# Design review: a minibinder against a flavin reductase-like protein

The target is the flavin reductase-like domain-containing protein from Gammaproteobacteria.

Target sequence: MNNELFCQTMRQLASGVAVITAESDGQLHAMTATSFTSVSAEPPLALVCVKRGSNTDQLVAKAGRIGISLLCESQRKISNRYAWKNPDRDRFDDLDTRRCPGGALVFNNCAAVMEAVVTESYEAGDHTLYIVQIDYASVDEEIRPLLYWKGNYAGLEMPEASPRMAAGGAS

Starting binder: SFEEDAEEEAKKIVEEMKDEEAVKKLAKEMFEEHGLSFILTKEDFEIILRVLREVRKEWLKENN

The predicted pose of the binder on its target:
Amino acid sequence: MNNELFCQTMRQLASGVAVITAESDGQLHAMTATSFTSVSAEPPLALVCVKRGSNTDQLVAKAGRIGISLLCESQRKISNRYAWKNPDRDRFDDLDTRRCPGGALVFNNCAAVMEAVVTESYEAGDHTLYIVQIDYASVDEEIRPLLYWKGNYAGLEMPEASPRMAAGGAS
Amino acid sequence: SFEEDAEEEAKKIVEEMKDEEAVKKLAKEMFEEHGLSFILTKEDFEIILRVLREVRKEWLKENN
Repeated sequence: MNNELFCQTMRQLASGVAVITAESDGQLHAMTATSFTSVSAEPPLALVCVKRGSNTDQLVAKAGRIGISLLCESQRKISNRYAWKNPDRDRFDDLDTRRCPGGALVFNNCAAVMEAVVTESYEAGDHTLYIVQIDYASVDEEIRPLLYWKGNYAGLEMPEASPRMAAGGAS
Repeated sequence: SFEEDAEEEAKKIVEEMKDEEAVKKLAKEMFEEHGLSFILTKEDFEIILRVLREVRKEWLKENN
């Protein structure tokens, strides 16, 4: 399996878009990620995969606590800020943010936000796998998620509810 | 699109593109440090490189 075919194959897996935030020693960093998934319901665990040796990897390892923002359709600019190398990458003061109960920074108007503690980490190839335990979450059921598929941002199109579903069981 | 996103980001760092060596270094950094880099392909790298070259070319025209 060559690297090119692997990447072409994996990009067919549609995903939501998360921004991972970490803070240590007064420094705040964020990283856009699609390598975020659930691991366990009890205890509530998730997985975040971070490139080994990256600034984000170093900060998550040091901080031990992260914020997770599942972006909405209108937040592709937030996604790009924390996905690309650019001078605004460490800037948060012009964005709508809030603090979770444990202090982690998350973005407002997301489909969901979470705060988590790193409980385990493992090296796997060119990435570090962080197992995180979710200890705070907030969901906005009215907000449509930002998606990523085949190297492009996408939005979710929900089919109209069927007549049975729309009628709430009544005909 | 990816190309439009790459162009927007390239404009933010155009002053770092002092010569072709700097352009190639920045293209590599943008590709490798992209938060979604493990699903980016060689085609995406070529797009980044082409975009940086074009953005630099336009910037040089403005500053002649």

Nothing here was measured in a lab: the structures are modelled, and each effect is called from how a structure prediction model scores the interface.

## 1. Leu36Gln/Asp44Tyr

Leu36 is in the binder's second helix and Asp44 in its third. With Leu36Gln/Asp44Tyr in place, the binder is predicted to underperform the starting design, which stays the best design so far. Neither the old nor the new complex settles into a trustworthy pose, so no contact explains the result, and the two edits cannot be separated.

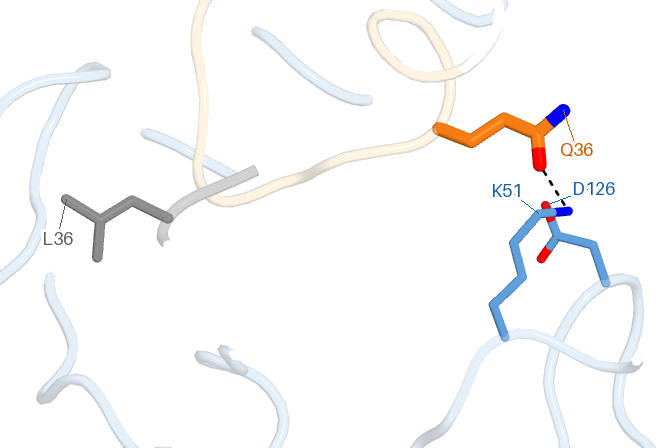
Leu36Gln, with the old side chain gray, the new one orange and target residues Lys51 and Asp126 blue; the old binder is laid onto the new pose. Dashes in these pictures mark polar contacts in a single prediction; the discussion ignores those that don't recur across predictions.

## 2. Phe2Gln/Glu9Gln

Both residues are in the first helix. When Phe2Gln/Glu9Gln is introduced into the best design so far, predicted binding to the target declines, and neither edit is kept. One edit swaps an aromatic ring for a polar amide, and the other removes a negative charge. Without a reliable pose before or after, it stays open which of these matters.

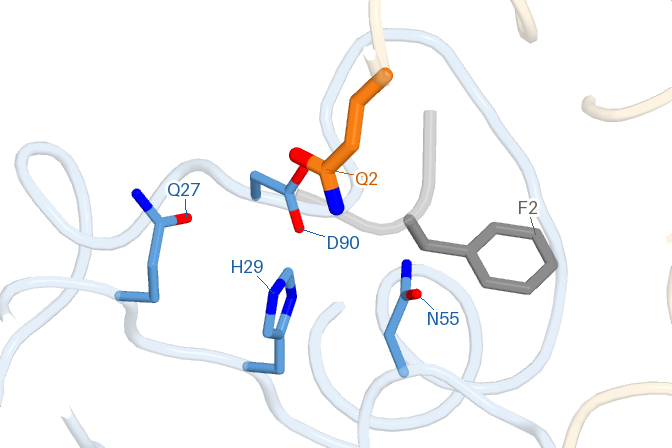
Phe2Gln near target residues Gln27, His29, Asn55 and Asp90, with the old binder laid onto the new pose.

## 3. Phe2Gln/Glu32Asp

The Phe2 edit returns, now with Glu32Asp in the second helix, which keeps the charge on a shorter side chain. Logged against the best design so far, the pair is predicted worse and is dropped. Phe2Gln has now been in two losing pairs, which hints that the ring is useful, but it has not been tried alone and the pose is still unresolved.

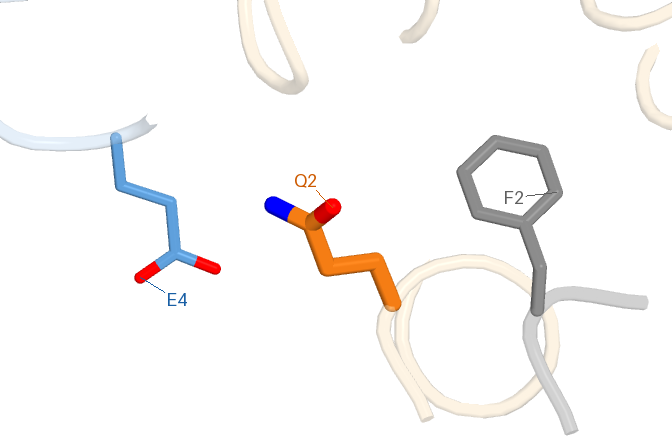
Phe2Gln near target residue Glu4, with the old binder laid onto the new pose.

## 4. His34Val

His34 is near the end of the second helix. His34Val appears beneficial to binding, by prediction, and is carried forward. The old contacts are unknown. In the new model Val34 makes light contact with the target's Met31, Thr32, Thr56, Tyr82 and Ala83. A small, nonpolar side chain probably suits this largely uncharged patch. As a single edit, it can take the credit for the gain.

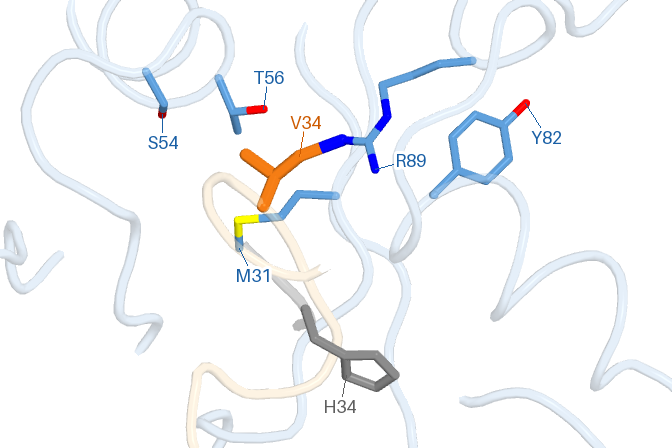
His34Val near target residues Met31, Ser54, Thr56, Tyr82 and Arg89, with the old binder laid onto the new pose.

## 5. Glu9Trp/Phe38Leu

Glu9 is in the first helix and Phe38 in the loop between the second and third. With Glu9Trp/Phe38Leu in place, the binder is predicted to underperform the best design so far, and both edits are dropped. Beforehand, Glu9 lies against the target's Trp84 and Phe38 against its His127. Afterwards the model has no dependable pose, so the cause cannot be assigned to either edit.

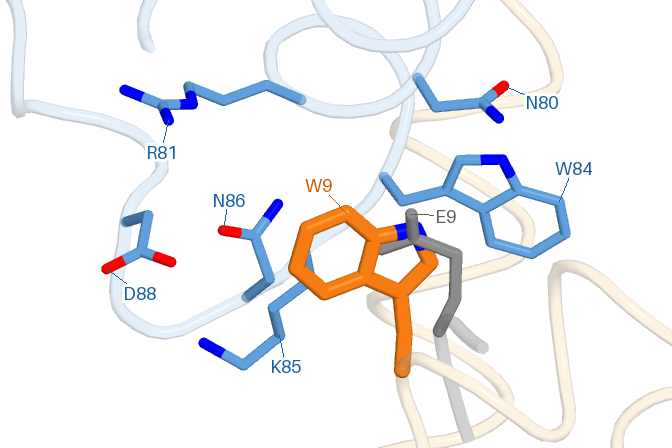
Glu9Trp near target residues Asn80, Arg81, Trp84, Lys85, Asn86 and Asp88.

## 6. Ile39His/Lys42Arg

Ile39 is in the same loop, and Lys42 opens the third helix. When Ile39His/Lys42Arg is introduced into the best design so far, predicted binding improves, and both edits are carried forward. Ile39 touches the target's Cys7; His39 touches Cys7 and Met10, and its backbone hydrogen-bonds to Arg11. Residue 42 keeps its backbone hydrogen bond to Glu4 throughout.

The whole pose also shifts. Binder Glu16 gains a salt bridge with the target's Lys85, and Glu33 now rests on Trp84 and Lys85, while Phe31 leaves Trp84. The gain therefore belongs to the pair and the new pose together.

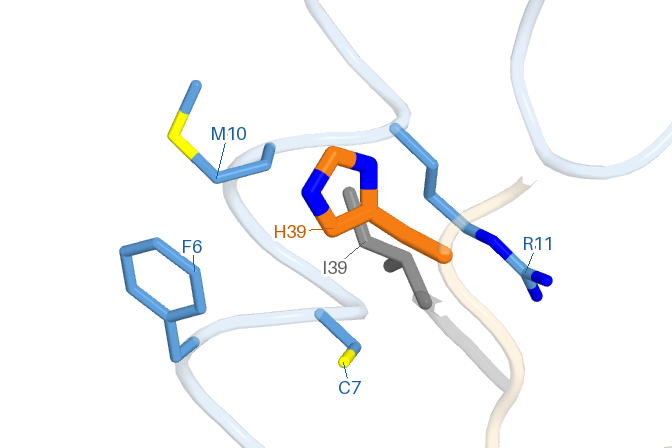
Ile39His near target residues Phe6, Cys7, Met10 and Arg11.

## 7. Asp5Thr/His39Asp

Asp5 is in the first helix, and His39 is the loop residue just introduced. Logged against the best design so far, Asp5Thr/His39Asp is predicted far worse, and neither edit is kept. Asp5 had formed a salt bridge with the target's Arg76 and a hydrogen bond to Asn80, while His39 had touched Cys7 and Met10. No reliable pose remains. Threonine has no charge to offer Arg76, which probably contributes, though the share due to His39Asp is unknown.

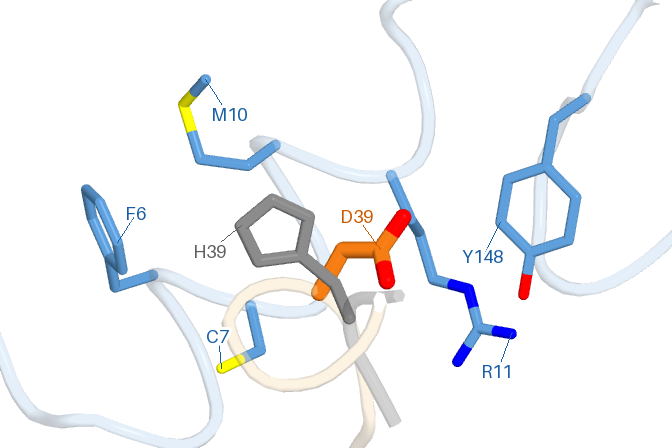
His39Asp near target residues Phe6, Cys7, Met10, Arg11 and Tyr148.

## 8. Asp5Glu/Glu8Tyr/Phe38Ile

The first two edits are in the first helix, the third in the loop. Asp5Glu/Glu8Tyr/Phe38Ile appears detrimental to binding, by prediction, and is dropped. Glu5 keeps the salt bridge with the target's Arg76 but loses Asn80. Tyr8 gives up Glu8's salt bridge with Lys77 and finds no steady partner. Phe38 had nestled among Thr32, Thr34, Ala83, Tyr148 and Tyr153; Ile38 only grazes Cys7 and Ser35. The smaller, non-aromatic side chain probably fills that pocket less well, but the pose shifts too and three edits share the loss.

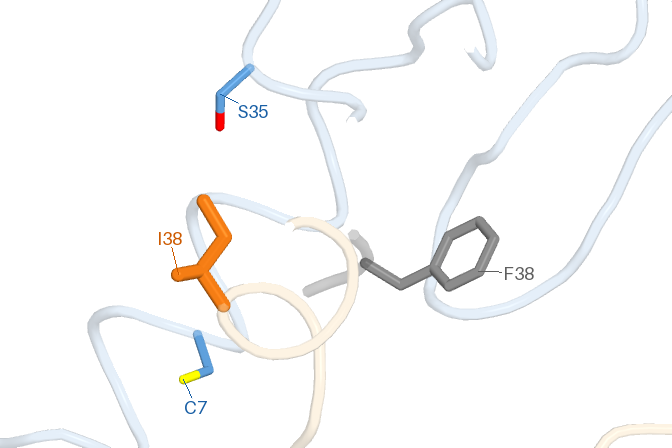
Phe38Ile near target residues Cys7 and Ser35, with the old binder laid onto the new pose.

## 9. Ile13Asn/Glu33Ser/Leu36Gln

Ile13 is in the first helix, Glu33 and Leu36 in the second. With Ile13Asn/Glu33Ser/Leu36Gln in place, the binder is predicted to outbind the best design so far, and all three edits are carried forward. Ile13 had made slight contact with the target's Lys85 and Pro87; Asn13 hydrogen-bonds to the backbone of Lys85. Glu33 had a salt bridge with Arg89. Ser33 replaces it with a hydrogen bond, adds others to the backbones of Ala83 and Lys85, and still touches Trp84. Residue 36 rests on Lys51 either way.

Small polar side chains seem to suit this exposed backbone, enough to offset the salt bridges that Asp5 and Glu8 lose in this model. Which edit matters most is not isolated.

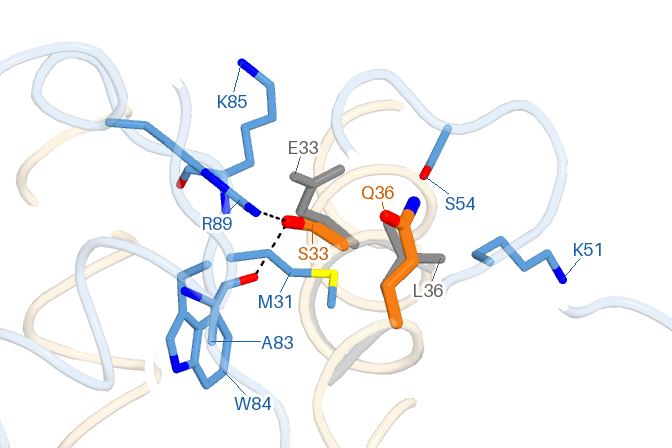
Glu33Ser and Leu36Gln near target residues Met31, Lys51, Ser54, Ala83, Trp84, Lys85 and Arg89.

## 10. Glu8Arg/Ile48Asp

Glu8 is in the first helix and Ile48 in the third. When Glu8Arg/Ile48Asp is introduced into the best design so far, predicted binding declines sharply, and both edits are dropped. Glu8 had lain near the target's Lys77; Arg8 only grazes Asn80. Residue 48 stays against Trp84, but as a charged side chain on an aromatic ring. Both changes look unfavorable in charge or polarity, and their shares cannot be told apart.

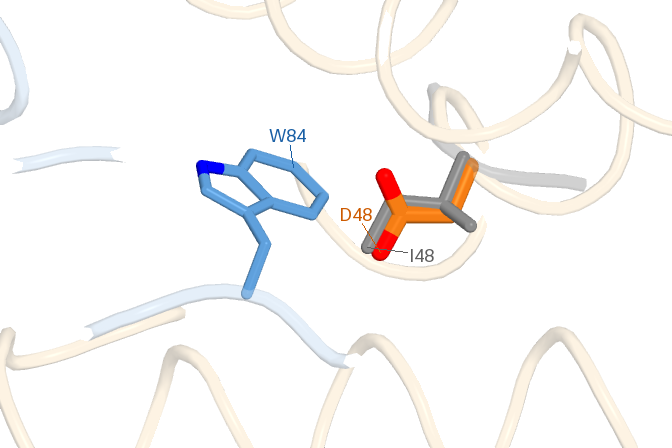
Ile48Asp near target residue Trp84.

## 11. Thr41Arg

Thr41 is in the loop just before the third helix. Logged against the best design so far, Thr41Arg is predicted equivalent, so it is not carried forward. Thr41 touches the target's Glu4. Arg41 adds a salt bridge with Glu4 and reaches Gln8, but it also comes close to Arg11, which has the same charge. The attraction and the repulsion may roughly cancel.

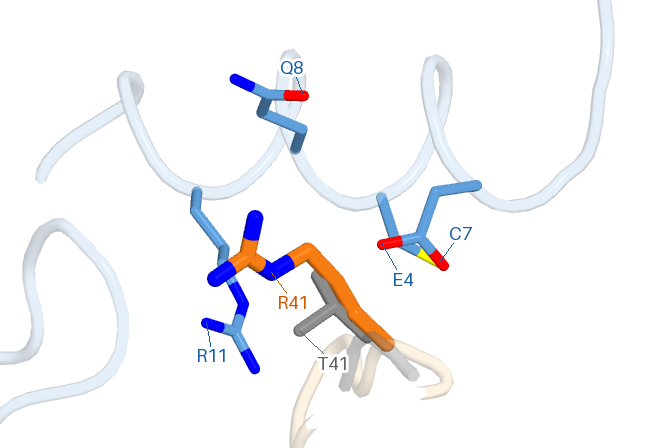
Thr41Arg near target residues Glu4, Cys7, Gln8 and Arg11.

## 12. Ser37Ala

Ser37 is at the end of the second helix. Ser37Ala appears inconsequential for binding, by prediction, and the best design so far keeps its serine. The serine side chain hydrogen-bonds to the backbone of the target's Thr32, and alanine cannot. Contact with Thr32 and the binder's own backbone hydrogen bond to Thr34 both survive, which may be why so little changes.

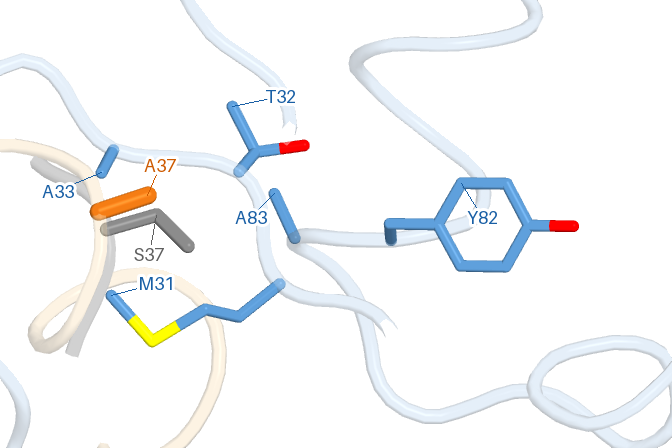
Ser37Ala near target residues Met31, Thr32, Ala33, Tyr82 and Ala83.

## 13. Phe38Val/Arg42Asn

Phe38 is in the loop and Arg42 begins the third helix. With Phe38Val/Arg42Asn in place, the binder is predicted to underperform the best design so far, and both edits are dropped. Val38 keeps only Tyr148 of the five target residues that Phe38 touched. Asn42 keeps the backbone hydrogen bond to Glu4 and adds one more. The lost bulk at residue 38 is the likelier cause, though the pair was not split.

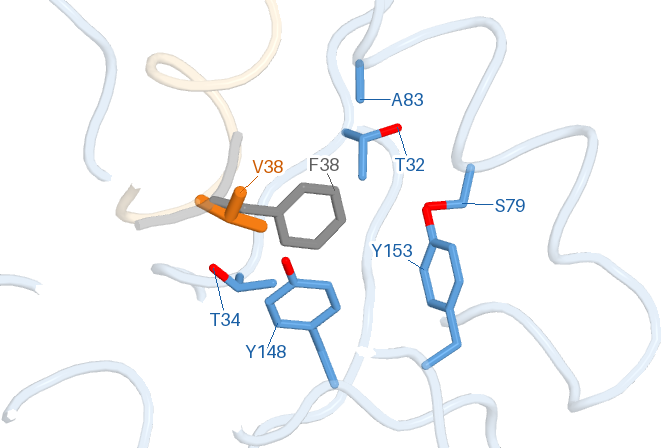
Phe38Val near target residues Thr32, Thr34, Ser79, Ala83, Tyr148 and Tyr153.

## 14. Lys12Leu

Lys12 is in the first helix. When Lys12Leu is introduced into the best design so far, predicted binding holds steady, and the edit is not carried forward. Lys12 rests on the target's Pro87; Leu12 rests on Pro87 and Asn86. Contact with the proline needs no charge, which may explain the tolerance.

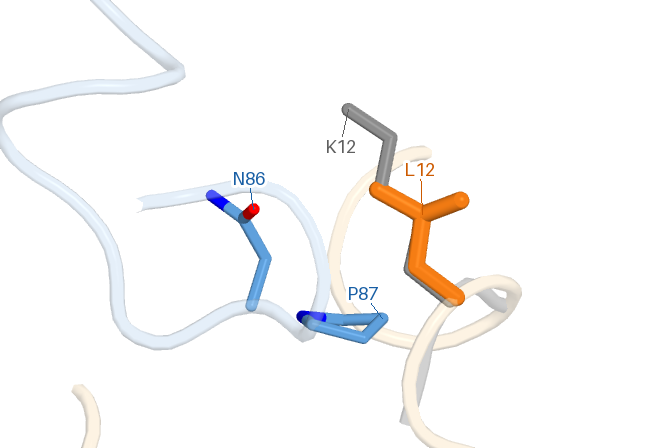
Lys12Leu near target residues Asn86 and Pro87.

## 15. Lys12Gln/Phe38Leu

These edits are in the first helix and the loop. Logged against the best design so far, Lys12Gln/Phe38Leu is predicted far worse, and both are dropped. Gln12 stays on the target's Pro87, as Lys12 did. Leu38 keeps Tyr148 but loses Thr32, Thr34, Ala83 and Tyr153. The shrunken contact at residue 38 is again the likelier cause, but Lys12Gln was never tested alone.

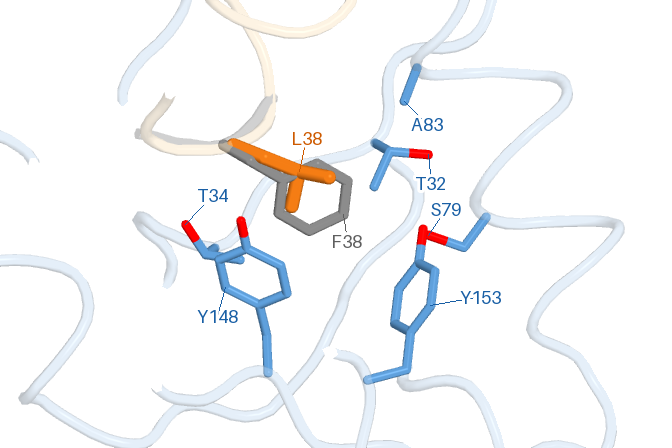
Phe38Leu near target residues Thr32, Thr34, Ser79, Ala83, Tyr148 and Tyr153.

## 16. Glu9Met/Leu40Val

Glu9 is in the first helix and Leu40 in the loop. Glu9Met/Leu40Val appears beneficial to binding, by prediction, and both edits are carried forward. Glu9 touches the target's Trp84; Met9 touches Trp84 and Asn86. Residue 40 makes only marginal contact before and after. A nonpolar side chain probably suits the tryptophan better than a charged one, although the pair was not split.

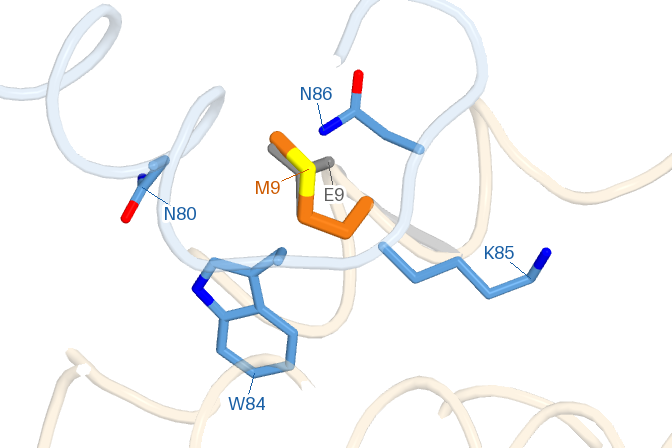
Glu9Met near target residues Asn80, Trp84, Lys85 and Asn86.

## The overall best

The design from trial 16 is the overall best, predicted far better than the start. It carries Glu9Met, Ile13Asn, Glu33Ser, His34Val, Leu36Gln, Ile39His, Leu40Val and Lys42Arg.

Final design: SFEEDAEEMAKKNVEEMKDEEAVKKLAKEMFESVGQSFHVTREDFEIILRVLREVRKEWLKENN

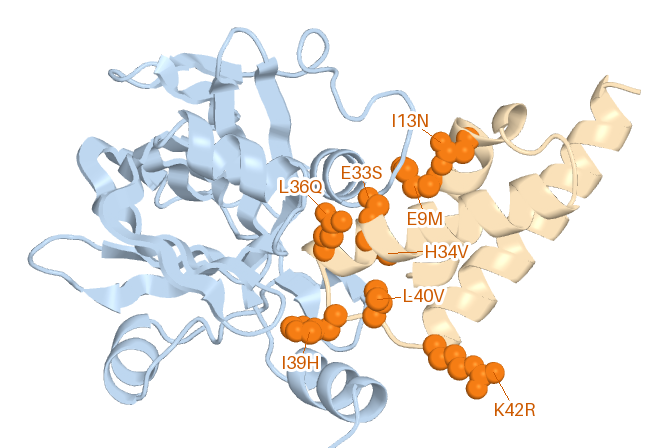
The whole final complex, with the target pale blue, the binder pale orange and the side chains that differ from the start shown as orange spheres.

## What this target wants from a binder

The predictions favor a large aromatic side chain at binder residue 38, set among the target's Thr32, Thr34, Ala83, Tyr148 and Tyr153. Leucine, isoleucine and valine there all appear in losing trials, though always alongside other edits.

Around the target's Trp84, they favor nonpolar contact from binder residues 2, 9, 34 and 48. Only His34Val was tested alone. Methionine at 9 came in a winning pair, while tryptophan at 9, glutamine at 2 and aspartate at 48 came in losing ones.

The target's basic residues call for acidic partners: Asp5 for Arg76, Glu8 for Lys77, Glu16 for Lys85 and Asp44 for Arg11. Replacing Asp5, Glu8 or Asp44 featured only in losing combinations, so these charges are best left alone. Where the target's backbone is exposed at Ala83 and Lys85, small polar side chains such as Asn13 and Ser33 look well suited. His39 fits beside Cys7 and Met10, whereas aspartate there was part of a steep predicted loss.

Residues 12, 37 and 41 look more forgiving, since Lys12Leu, Ser37Ala and Thr41Arg each changed little on their own. They are reasonable places to adjust other properties, while residue 38 and the acidic positions are the ones to protect.